User: The target is a Rap1a immunity protein domain-containing protein from Pseudomonadota: MRQYILAILLSVLSAMSIAREAPAAAEKRDWIFSGFELIEALEGRSGDGMSGEAGRIVSNARAIAYIAGVADAASGARWCGAGNVLRHELVDRVYTYLRSLASDRLKGSASSLVVEGLAEAFPCRAN

The starting binder is an antibody Fv: VH: QVQLVQSGAEVKKPGASVKVSCKASGYIFALSVVHWVRQAPGQGLEWMGYIDLYFGVIKYNEKFKGKATMTSDTSASTAYMELSSLRSDDTAVYYCARSLSWYAPSDYWGQGTTVTVSS VL: DIVMTQSPSTLSASVGDRVTITCKASQSVYRILAWYQQKPGKAPKLLISDASKLQSGVPSRFSGSGSGTEFTLTISSLQPDDFATYFCQQLKSRTYTFGQGTKLEIK

Structure prediction before any mutation:
């Protein structure tokens, strides 16, 4: 009986260890969200443990909200015309910009890349 | 499971109009995009436009502005496309297709609705 | 509008053959390209998104490659179920254009 209790406990610990995925490669970065991760989220592959259609929708909606938040924070300084740009167009221009970038650029900060895409699509007037 | 079921075949005379329906099930209709695609007999696929139900945005291929009108009834999980002032060259199979977002490919398609315009 | 040109228009092949279909864009579409399969009297079926990402349930003998203006769909060992028409579609621009199609026929 005691031997079976110990084996059960070891099996549970092993299952817990096996179920825990190792984190992605241990390169340190000082941003929370990368350009690549934002593309994955926009494309419905970042559901945070939710699967199926619900996970795809949650992933996409969170990515859209992220882009809107970055856009608001950078409005008037890095990009302009917010009063004349619908959210749909904003996301469209950012997505197209991200997809134009090489893989090494996409390892960088998503927020910096979003601002770059907005600045390219909706520049502030010089002069 | 995701499914799109379209209304049945239509035979119309020139100058009439037709409204094709596309009923969705197995997913959250109100948070997705519905595309309309046509295929004339023996020809390829032609994108007509989409309705983005999340943003409430409708985009038409310029070729079909004034010809096609896309609408939806979220309570019935149904998308509609109306074709006006039908001509014989509007004879085609019309598909509805679902995507996650407007920039994503269409991963589920309706069975198609044949519209025939003849005198 | 971005014009998508497929080649060949018709391709005859035998079961077991390796088949390649090409799609050329009139301007860069980056990697924002999909491939569809359509059998007679049926709706198109999505095979590949993002130029090379295989859809769930699509056999591994299908693969896609390319970026910018030139893309290929490859079937490594043709099966009887693969005789169909194949379309590429670009999703980079606001008017999402299809290629004219490639009909794959049994030899």
């Amino acid at each position: 009986m005691r031997q079976y209790i110990l084996a059960i406990l070891l099996s549970v610990l092993s299952a817990m260890s096996i179920a825990r995925e190792a984190p992605a490669a241990a390169e340190k970065r000082d941003w929370i969200f990368s350009g690549f991760e934002l593309i994955e989220a926009l494309e419905g592959r970042s559901g945070d443990g939710m699967s199926g259609e619900a996970g795809r929708i949650v992933s996409n909606a969170r990515a859209i909200a992220y882009i809107a938040g970055v856009a608001d924070a950078a409005s008037g300084a890095r990009w302009c015309g917010a009063g004349n740009v619908l959210r749909h167009e904003l996301v469209d221009r950012v997505y197209t910009y991200l997809r134009s970038l090489a893989s090494d650029r996409l390892k960088g900060s998503a927020s910096s890349l979003v601002v770059e895409g907005l600045a390219e699509a909706f520049p502030c007037r010089a002069n | 499971q995701v499914q799109l079921v379209q209304s049945g075949a239509e035979v119309k005379k020139p100058g009439a109009s037709v409204k094709v329906s596309c009923k969705a099930s197995g997913y959250i209709f109100a948070l997705s995009v519905v595309h309309w695609v046509r295929q004339a007999p023996g020809q390829g696929l032609e994108w007509m436009g989409y309705i983005d139900l999340y943003f409430g945005v409708i985009k038409y291929n310029e070729k079909f502005k004034g010809k096609a009108t896309m609408t939806s009834d979220t309570s019935a999980s149904t998308a509609y496309m109306e074709l006006s002032s039908l001509r014989s060259d509007d004879t085609a199979v019309y598909y509805c297709a679902r995507s996650l977002s407007w920039y994503a490919p269409s991963d589920y398609w309706g069975q198609g609705t044949t519209v025939t315009v003849s005198s | 509008d971005i014009v998508m040109t497929q080649s060949p228009s018709t391709l005859s092949a035998s079961v077991g053959d390796r088949v390649t279909i090409t799609c050329k864009a009139s301007q860069s579409v980056y990697r924002i390209l999909a491939w569809y399969q359509q059998k007679p009297g049926k709706a198109p079926k999505l095979l590949i998104s993002d130029a090379s990402k295989l859809q769930s349930g699509v056999p591994s003998r299908f693969s896609g490659s390319g970026s910018g203006t030139e893309f290929t769909l490859t079937i490594s060992s043709l099966q009887p179920d693969d005789f169909a028409t194949y379309f590429c579609q670009q999703l980079k621009s606001r008017t999402y254009t299809f290629g004219q199609g490639t009909k794959l026929e049994i030899k």

Where does it sit?

Model: On a mostly helical surface that includes target Glu53 to Ile64 and Arg87 to Ser100. All structures and binding outcomes here are computed, not measured. Numbering runs sequentially along each chain, with no antibody scheme, and binder residues are marked heavy or light.

User: Heavy Tyr50 hydrogen-bonds to target His88, while light Asp50 forms a salt bridge with target Arg99 near Glu43. Should I prioritize mutating both to Gln?

Model: No, predicted binding falls. Heavy Gln50 makes no lasting contact, and light Gln50 hydrogen-bonds to target Tyr95 and Arg99. Losing either the His88 bond or the charge pair could be responsible.

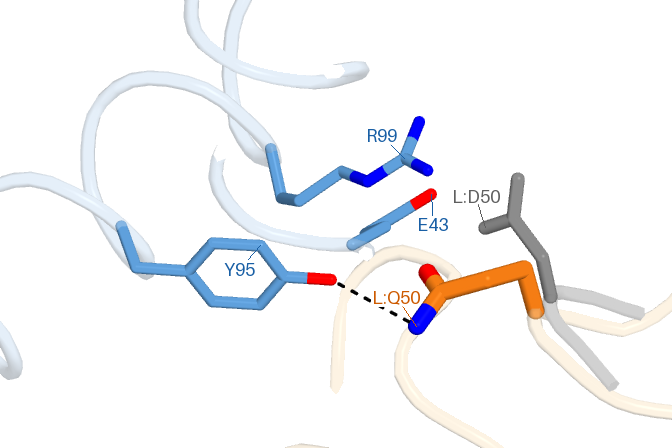
Light Asp50 to Gln beside target Glu43, Tyr95 and Arg99, with the old side chain gray, the new one orange and target residues blue. Throughout, dashed lines are the polar contacts of just the one model drawn; the text counts only contacts that most of the models share.

User: Light Lys92 only grazes target Thr96. What is the expected outcome of Lys92 to Arg?

Model: Likely impaired relative to the start. Arginine keeps the charge and the same glancing contact, so the contacts don't explain the drop.

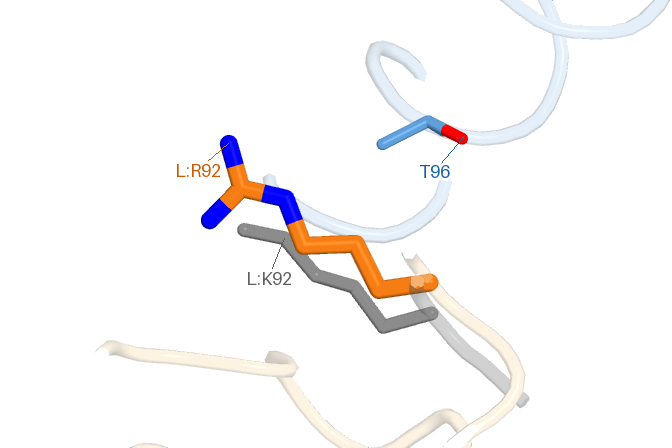
Light Lys92 to Arg beside target Thr96.

User: Heavy Trp102, in CDR-H3, lies against target His88, Val91 and Asp92, hydrogen-bonding to the last. Is Trp102 to Pro expected to enhance or reduce affinity?

Model: It is expected to reduce it. Proline holds none of those contacts, heavy Tyr50 loses target His88, and heavy Tyr103 loses target Leu42. The large indole probably both fills this patch and steadies its neighbours.

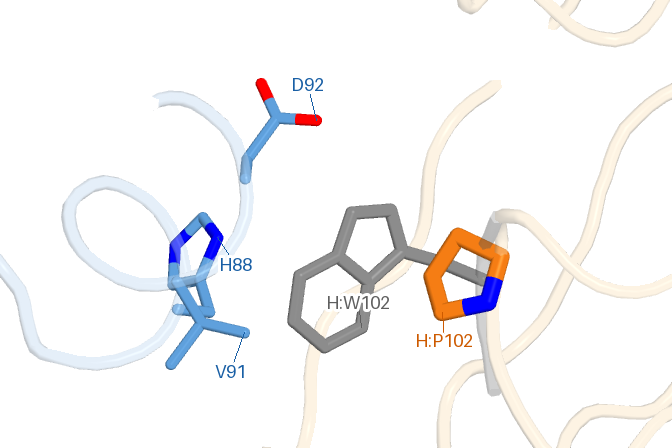
Heavy Trp102 to Pro beside target His88, Val91 and Asp92.

User: Light Arg31 sits near another positive charge, target Arg99. Does Arg31 to Trp make a weaker binder?

Model: Yes, it is predicted to be far weaker, despite removing a possible repulsion. The binder cannot be placed reliably, so the cause is unclear.

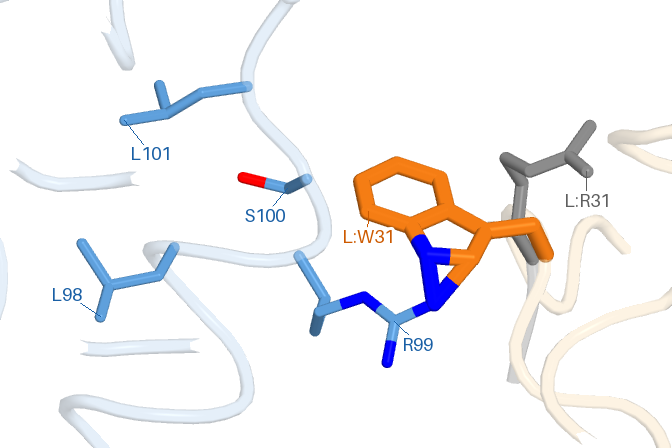
Light Arg31 to Trp with target Leu98, Arg99, Ser100 and Leu101.

User: Heavy Asp107 forms a salt bridge with target Arg56. Is Asp107 to Tyr a help, a hindrance or neither?

Model: Neither, in the prediction, so the start remains the best design so far. Tyrosine just brushes target Glu43, heavy Ser101 gains a hydrogen bond to target Asn60, and heavy Arg98 is no longer close to target Arg56. These shifts may offset the lost bridge.

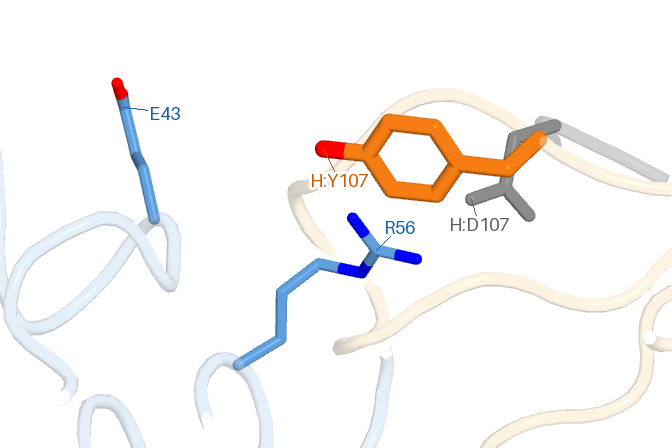
Heavy Asp107 to Tyr beside target Glu43 and Arg56.

User: Light Arg94, in CDR-L3, has no consistent target partner. Should I prioritize Arg94 to Thr?

Model: No, predicted binding falls sharply. No dependable arrangement of the complex emerges, and the starting contacts offer no explanation.

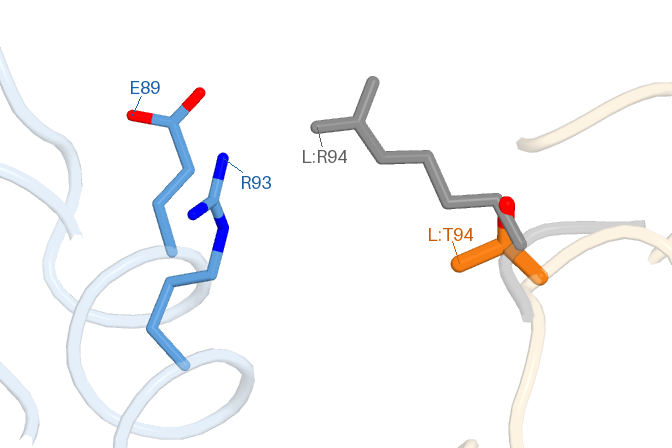
Light Arg94 to Thr with target Glu89 and Arg93.

User: Heavy Val57, in CDR-H2, rests against target His88. What should I expect from Val57 to Trp?

Model: Binding is likely much impaired relative to the start. The binder's placement becomes uncertain, so it is only a guess that tryptophan is too bulky here.

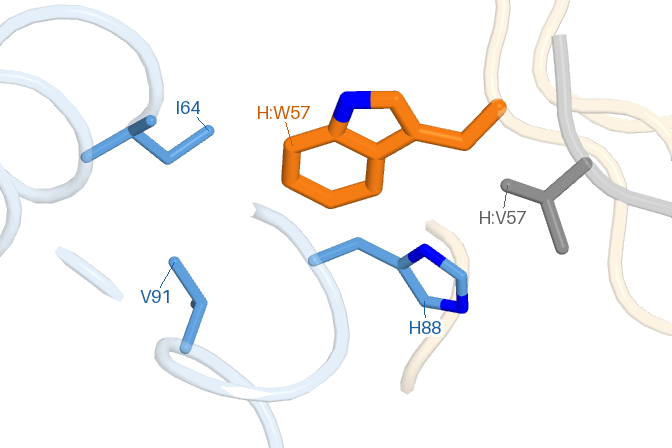
Heavy Val57 to Trp with target Ile64, His88 and Val91.

User: Heavy Leu100, in CDR-H3, touches target Arg56, Ile57 and Asn60. Is Leu100 to Phe affinity-enhancing or affinity-reducing?

Model: It is expected to be strongly enhancing, and this becomes the best design so far. The ring keeps target Arg56 and Asn60, gives up Ile57 and reaches Glu43 and Gly44. Its broad, flat face probably fills this space better, outweighing heavy Val2's lost contact with target Glu53.

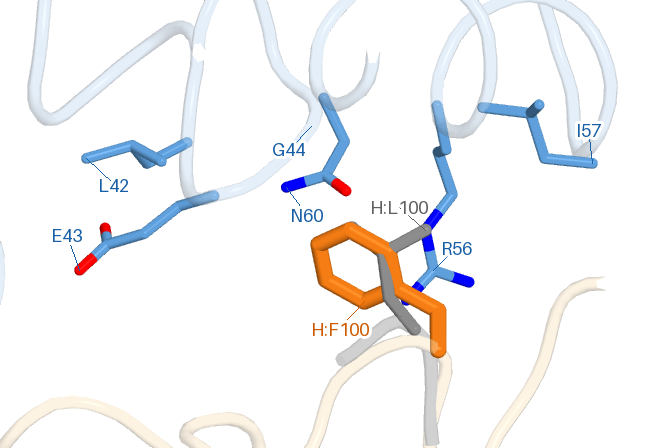
Heavy Leu100 to Phe among target Glu43, Gly44, Arg56, Ile57 and Asn60.

User: In that design, light Arg94 forms a salt bridge with target Asp92, near target Arg93. Does Arg94 to Pro weaken binding?

Model: Yes, modelled binding is weaker. Proline finds no stable contact. The missing charge pair is a plausible cause, and proline may also constrain the loop.

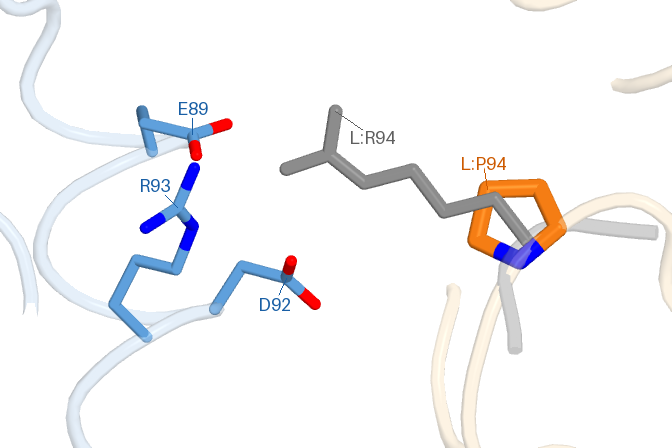
Light Arg94 to Pro with target Glu89, Asp92 and Arg93.

User: Heavy Ile28 touches target Ile57, and light Ile32 touches target Arg99. What is your verdict on heavy Ile28 to Thr together with light Ile32 to Leu?

Model: A predicted help, and both join heavy Phe100 in the best design so far. Heavy Thr28 still touches target Ile57, while light Leu32 keeps target Arg99 and adds Tyr95. Leucine's different branching may fit better, but this round cannot separate the two mutations.

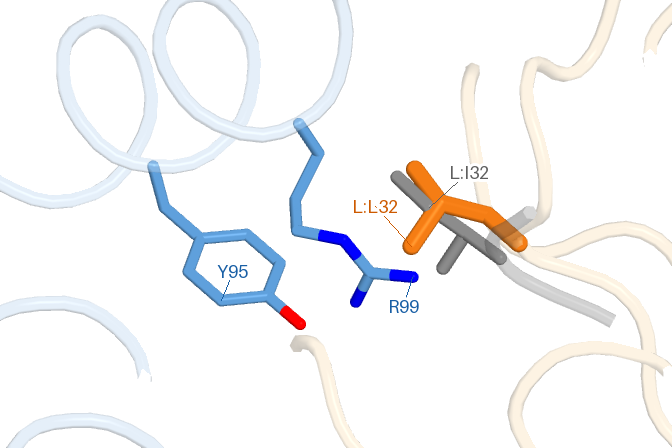
Light Ile32 to Leu beside target Tyr95 and Arg99.

User: Heavy Phe55, in CDR-H2, nestles against target Ile64, Arg87 and His88. Should I prioritize Phe55 to Gln?

Model: No, computed binding falls. Glutamine only skims target His88, and heavy Tyr50 loses its bond to that residue. Other contacts shift, with heavy Thr28 replacing heavy Arg98 as the partner of target Glu53. A flexible polar side chain probably cannot cover this patch as the ring does.

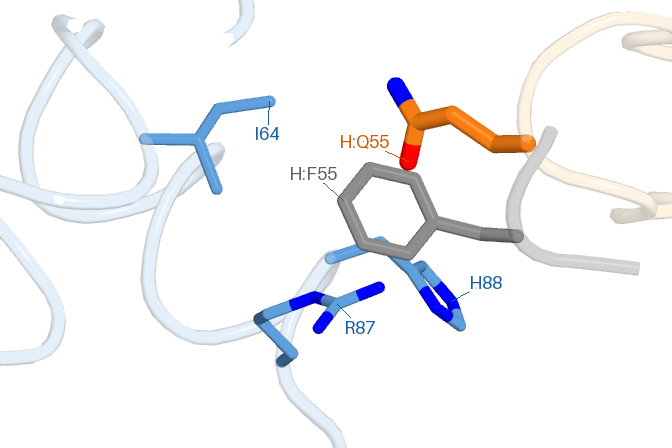
Heavy Phe55 to Gln beside target Ile64, Arg87 and His88.

User: Heavy Arg98 forms a salt bridge with target Glu53 but lies near target Arg56. Report the expected outcome of Arg98 to Tyr.

Model: Likely impaired relative to the best design so far. Tyrosine touches and hydrogen-bonds to target Glu53, and heavy Asp107 gains a salt bridge with target Arg56. A neutral ring may suit this spot less well than arginine, though the contacts don't settle it.

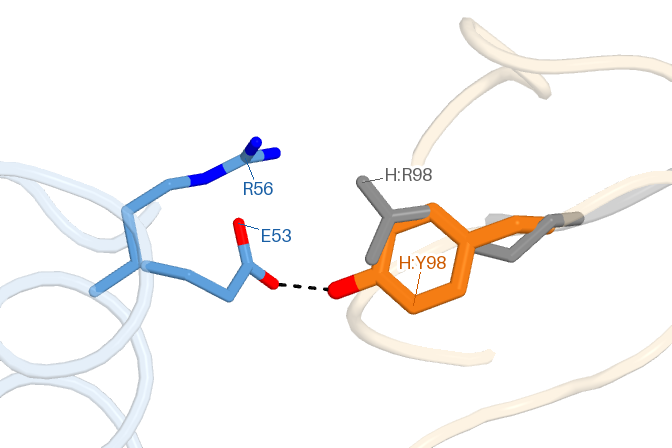
Heavy Arg98 to Tyr beside target Glu53 and Arg56.

User: Heavy Tyr27 grazes target Glu53, and light Arg94 now pairs with target Asp92 and hydrogen-bonds to Thr96. Would heavy Tyr27 to Arg with light Arg94 to Tyr enhance or reduce affinity?

Model: They are expected to reduce it greatly. Heavy Arg27 has no regular partner. Light Tyr94 touches and hydrogen-bonds to target Asp92, but the salt bridge and Thr96 bond disappear, and light Arg31 comes close to target Arg99. Losing light Arg94 fits the earlier rounds as a cause, although either mutation could contribute.

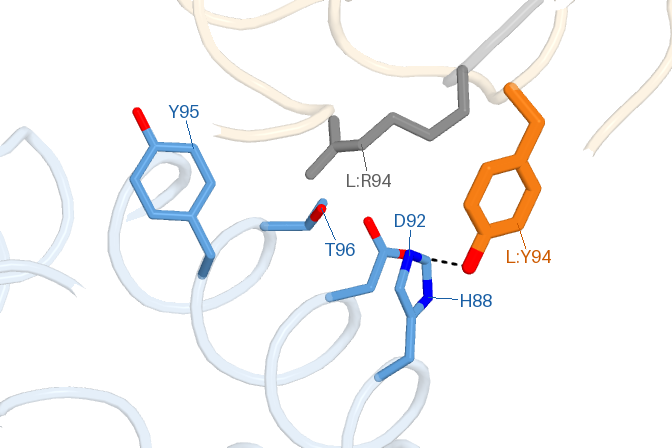
Light Arg94 to Tyr with target His88, Asp92, Tyr95 and Thr96.

User: Light Tyr30, in CDR-L1, lies against target Arg99 and Ser100. Does Tyr30 to Arg make a weaker binder?

Model: Yes, far weaker by prediction. Arginine keeps only target Ser100, and light Arg94 loses its packing against target Asp92. A ring can lie along target Arg99, whereas another positive charge is probably repelled.

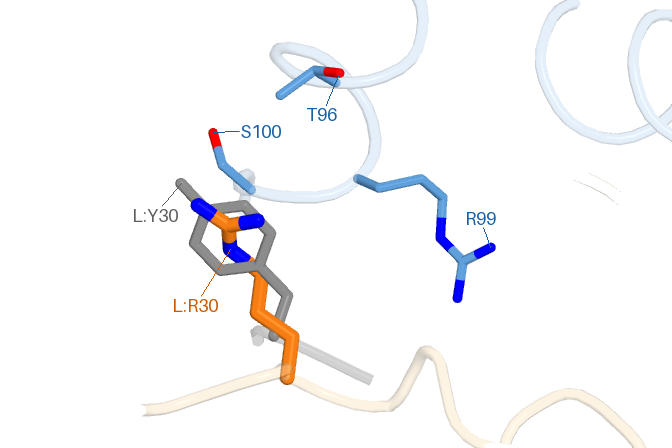
Light Tyr30 to Arg beside target Thr96, Arg99 and Ser100.

User: Heavy Tyr103 contacts target Leu42 and Tyr95, and hydrogen-bonds to Asn60 and the Leu42 backbone. Is Tyr103 to Glu a help, a hindrance or neither?

Model: A large predicted hindrance, with no trustworthy placement of the binder. Glutamate lacks both the ring and the hydroxyl donor, which probably let tyrosine link these separate stretches of the target.

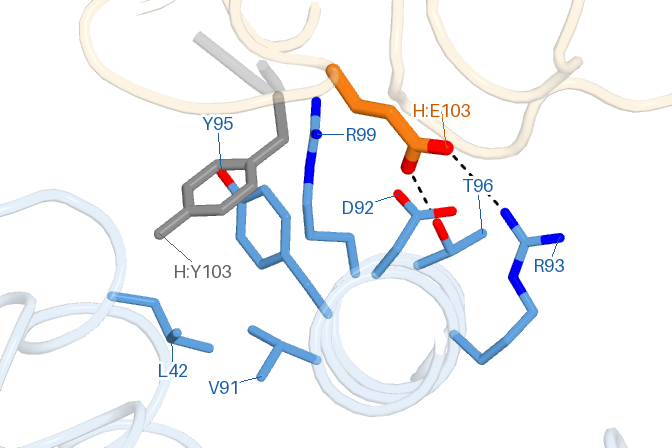
Heavy Tyr103 to Glu with target residues including Leu42, Asp92 and Tyr95.

User: Heavy Ser101, in CDR-H3, makes no persistent target contact. Should I prioritize Ser101 to Arg?

Model: Yes, predicted binding rises, and the mutation is kept. Arginine lies against target Asn60 and hydrogen-bonds to it, probably because it reaches farther than serine. Meanwhile, target Glu53 trades its salt bridge with heavy Arg98 for hydrogen bonds with heavy Thr28.

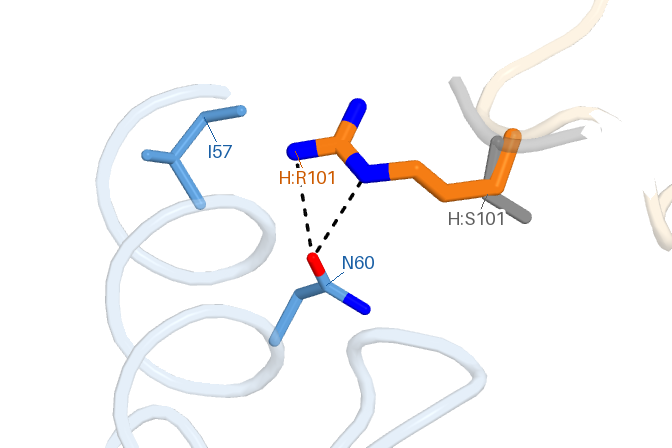
Heavy Ser101 to Arg beside target Ile57 and Asn60.

User: Which design is best overall?

Model: The one combining heavy Ile28 to Thr, heavy Leu100 to Phe, heavy Ser101 to Arg and light Ile32 to Leu. It is predicted to bind far better than the start, with a confidently modelled interface.

Its sequence is: VH: QVQLVQSGAEVKKPGASVKVSCKASGYTFALSVVHWVRQAPGQGLEWMGYIDLYFGVIKYNEKFKGKATMTSDTSASTAYMELSSLRSDDTAVYYCARSFRWYAPSDYWGQGTTVTVSS VL: DIVMTQSPSTLSASVGDRVTITCKASQSVYRLLAWYQQKPGKAPKLLISDASKLQSGVPSRFSGSGSGTEFTLTISSLQPDDFATYFCQQLKSRTYTFGQGTKLEIK

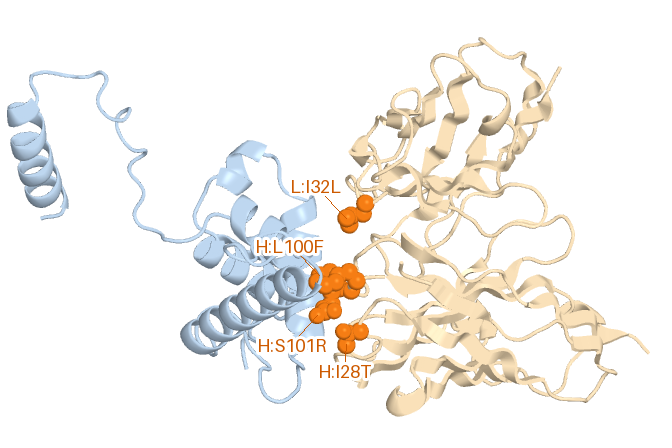
The final complex, with the target pale blue, the binder pale orange and side chains that differ from the start as orange spheres.

User: What does this target want from a binder?

Model: The predictions favor an aromatic-rich CDR-H3: heavy Phe100 spanning target Glu43, Gly44, Arg56 and Asn60, heavy Trp102 on target His88, Val91 and Asp92, and heavy Tyr103 linking target Leu42, Asn60 and Tyr95. Among the rings, heavy Arg101 supplies a long hydrogen-bond donor for target Asn60.

Around that core, they favor rings at heavy 55, against target Ile64, Arg87 and His88, and at light 30, against target Arg99. They also favor a compact valine at heavy 57, arginine at light 94 for target Asp92 and Thr96, and arginine over tyrosine at heavy 98. Heavy Thr28 and light Leu32 are supported only as a pair.

They disfavor replacing the contacting rings with polar or charged side chains or proline, placing tryptophan at heavy 57 or light 31, and putting glutamine at position 50 of both chains together. Even arginine for lysine at light 92 lowers predicted binding, so a position with little contact is not necessarily free to change.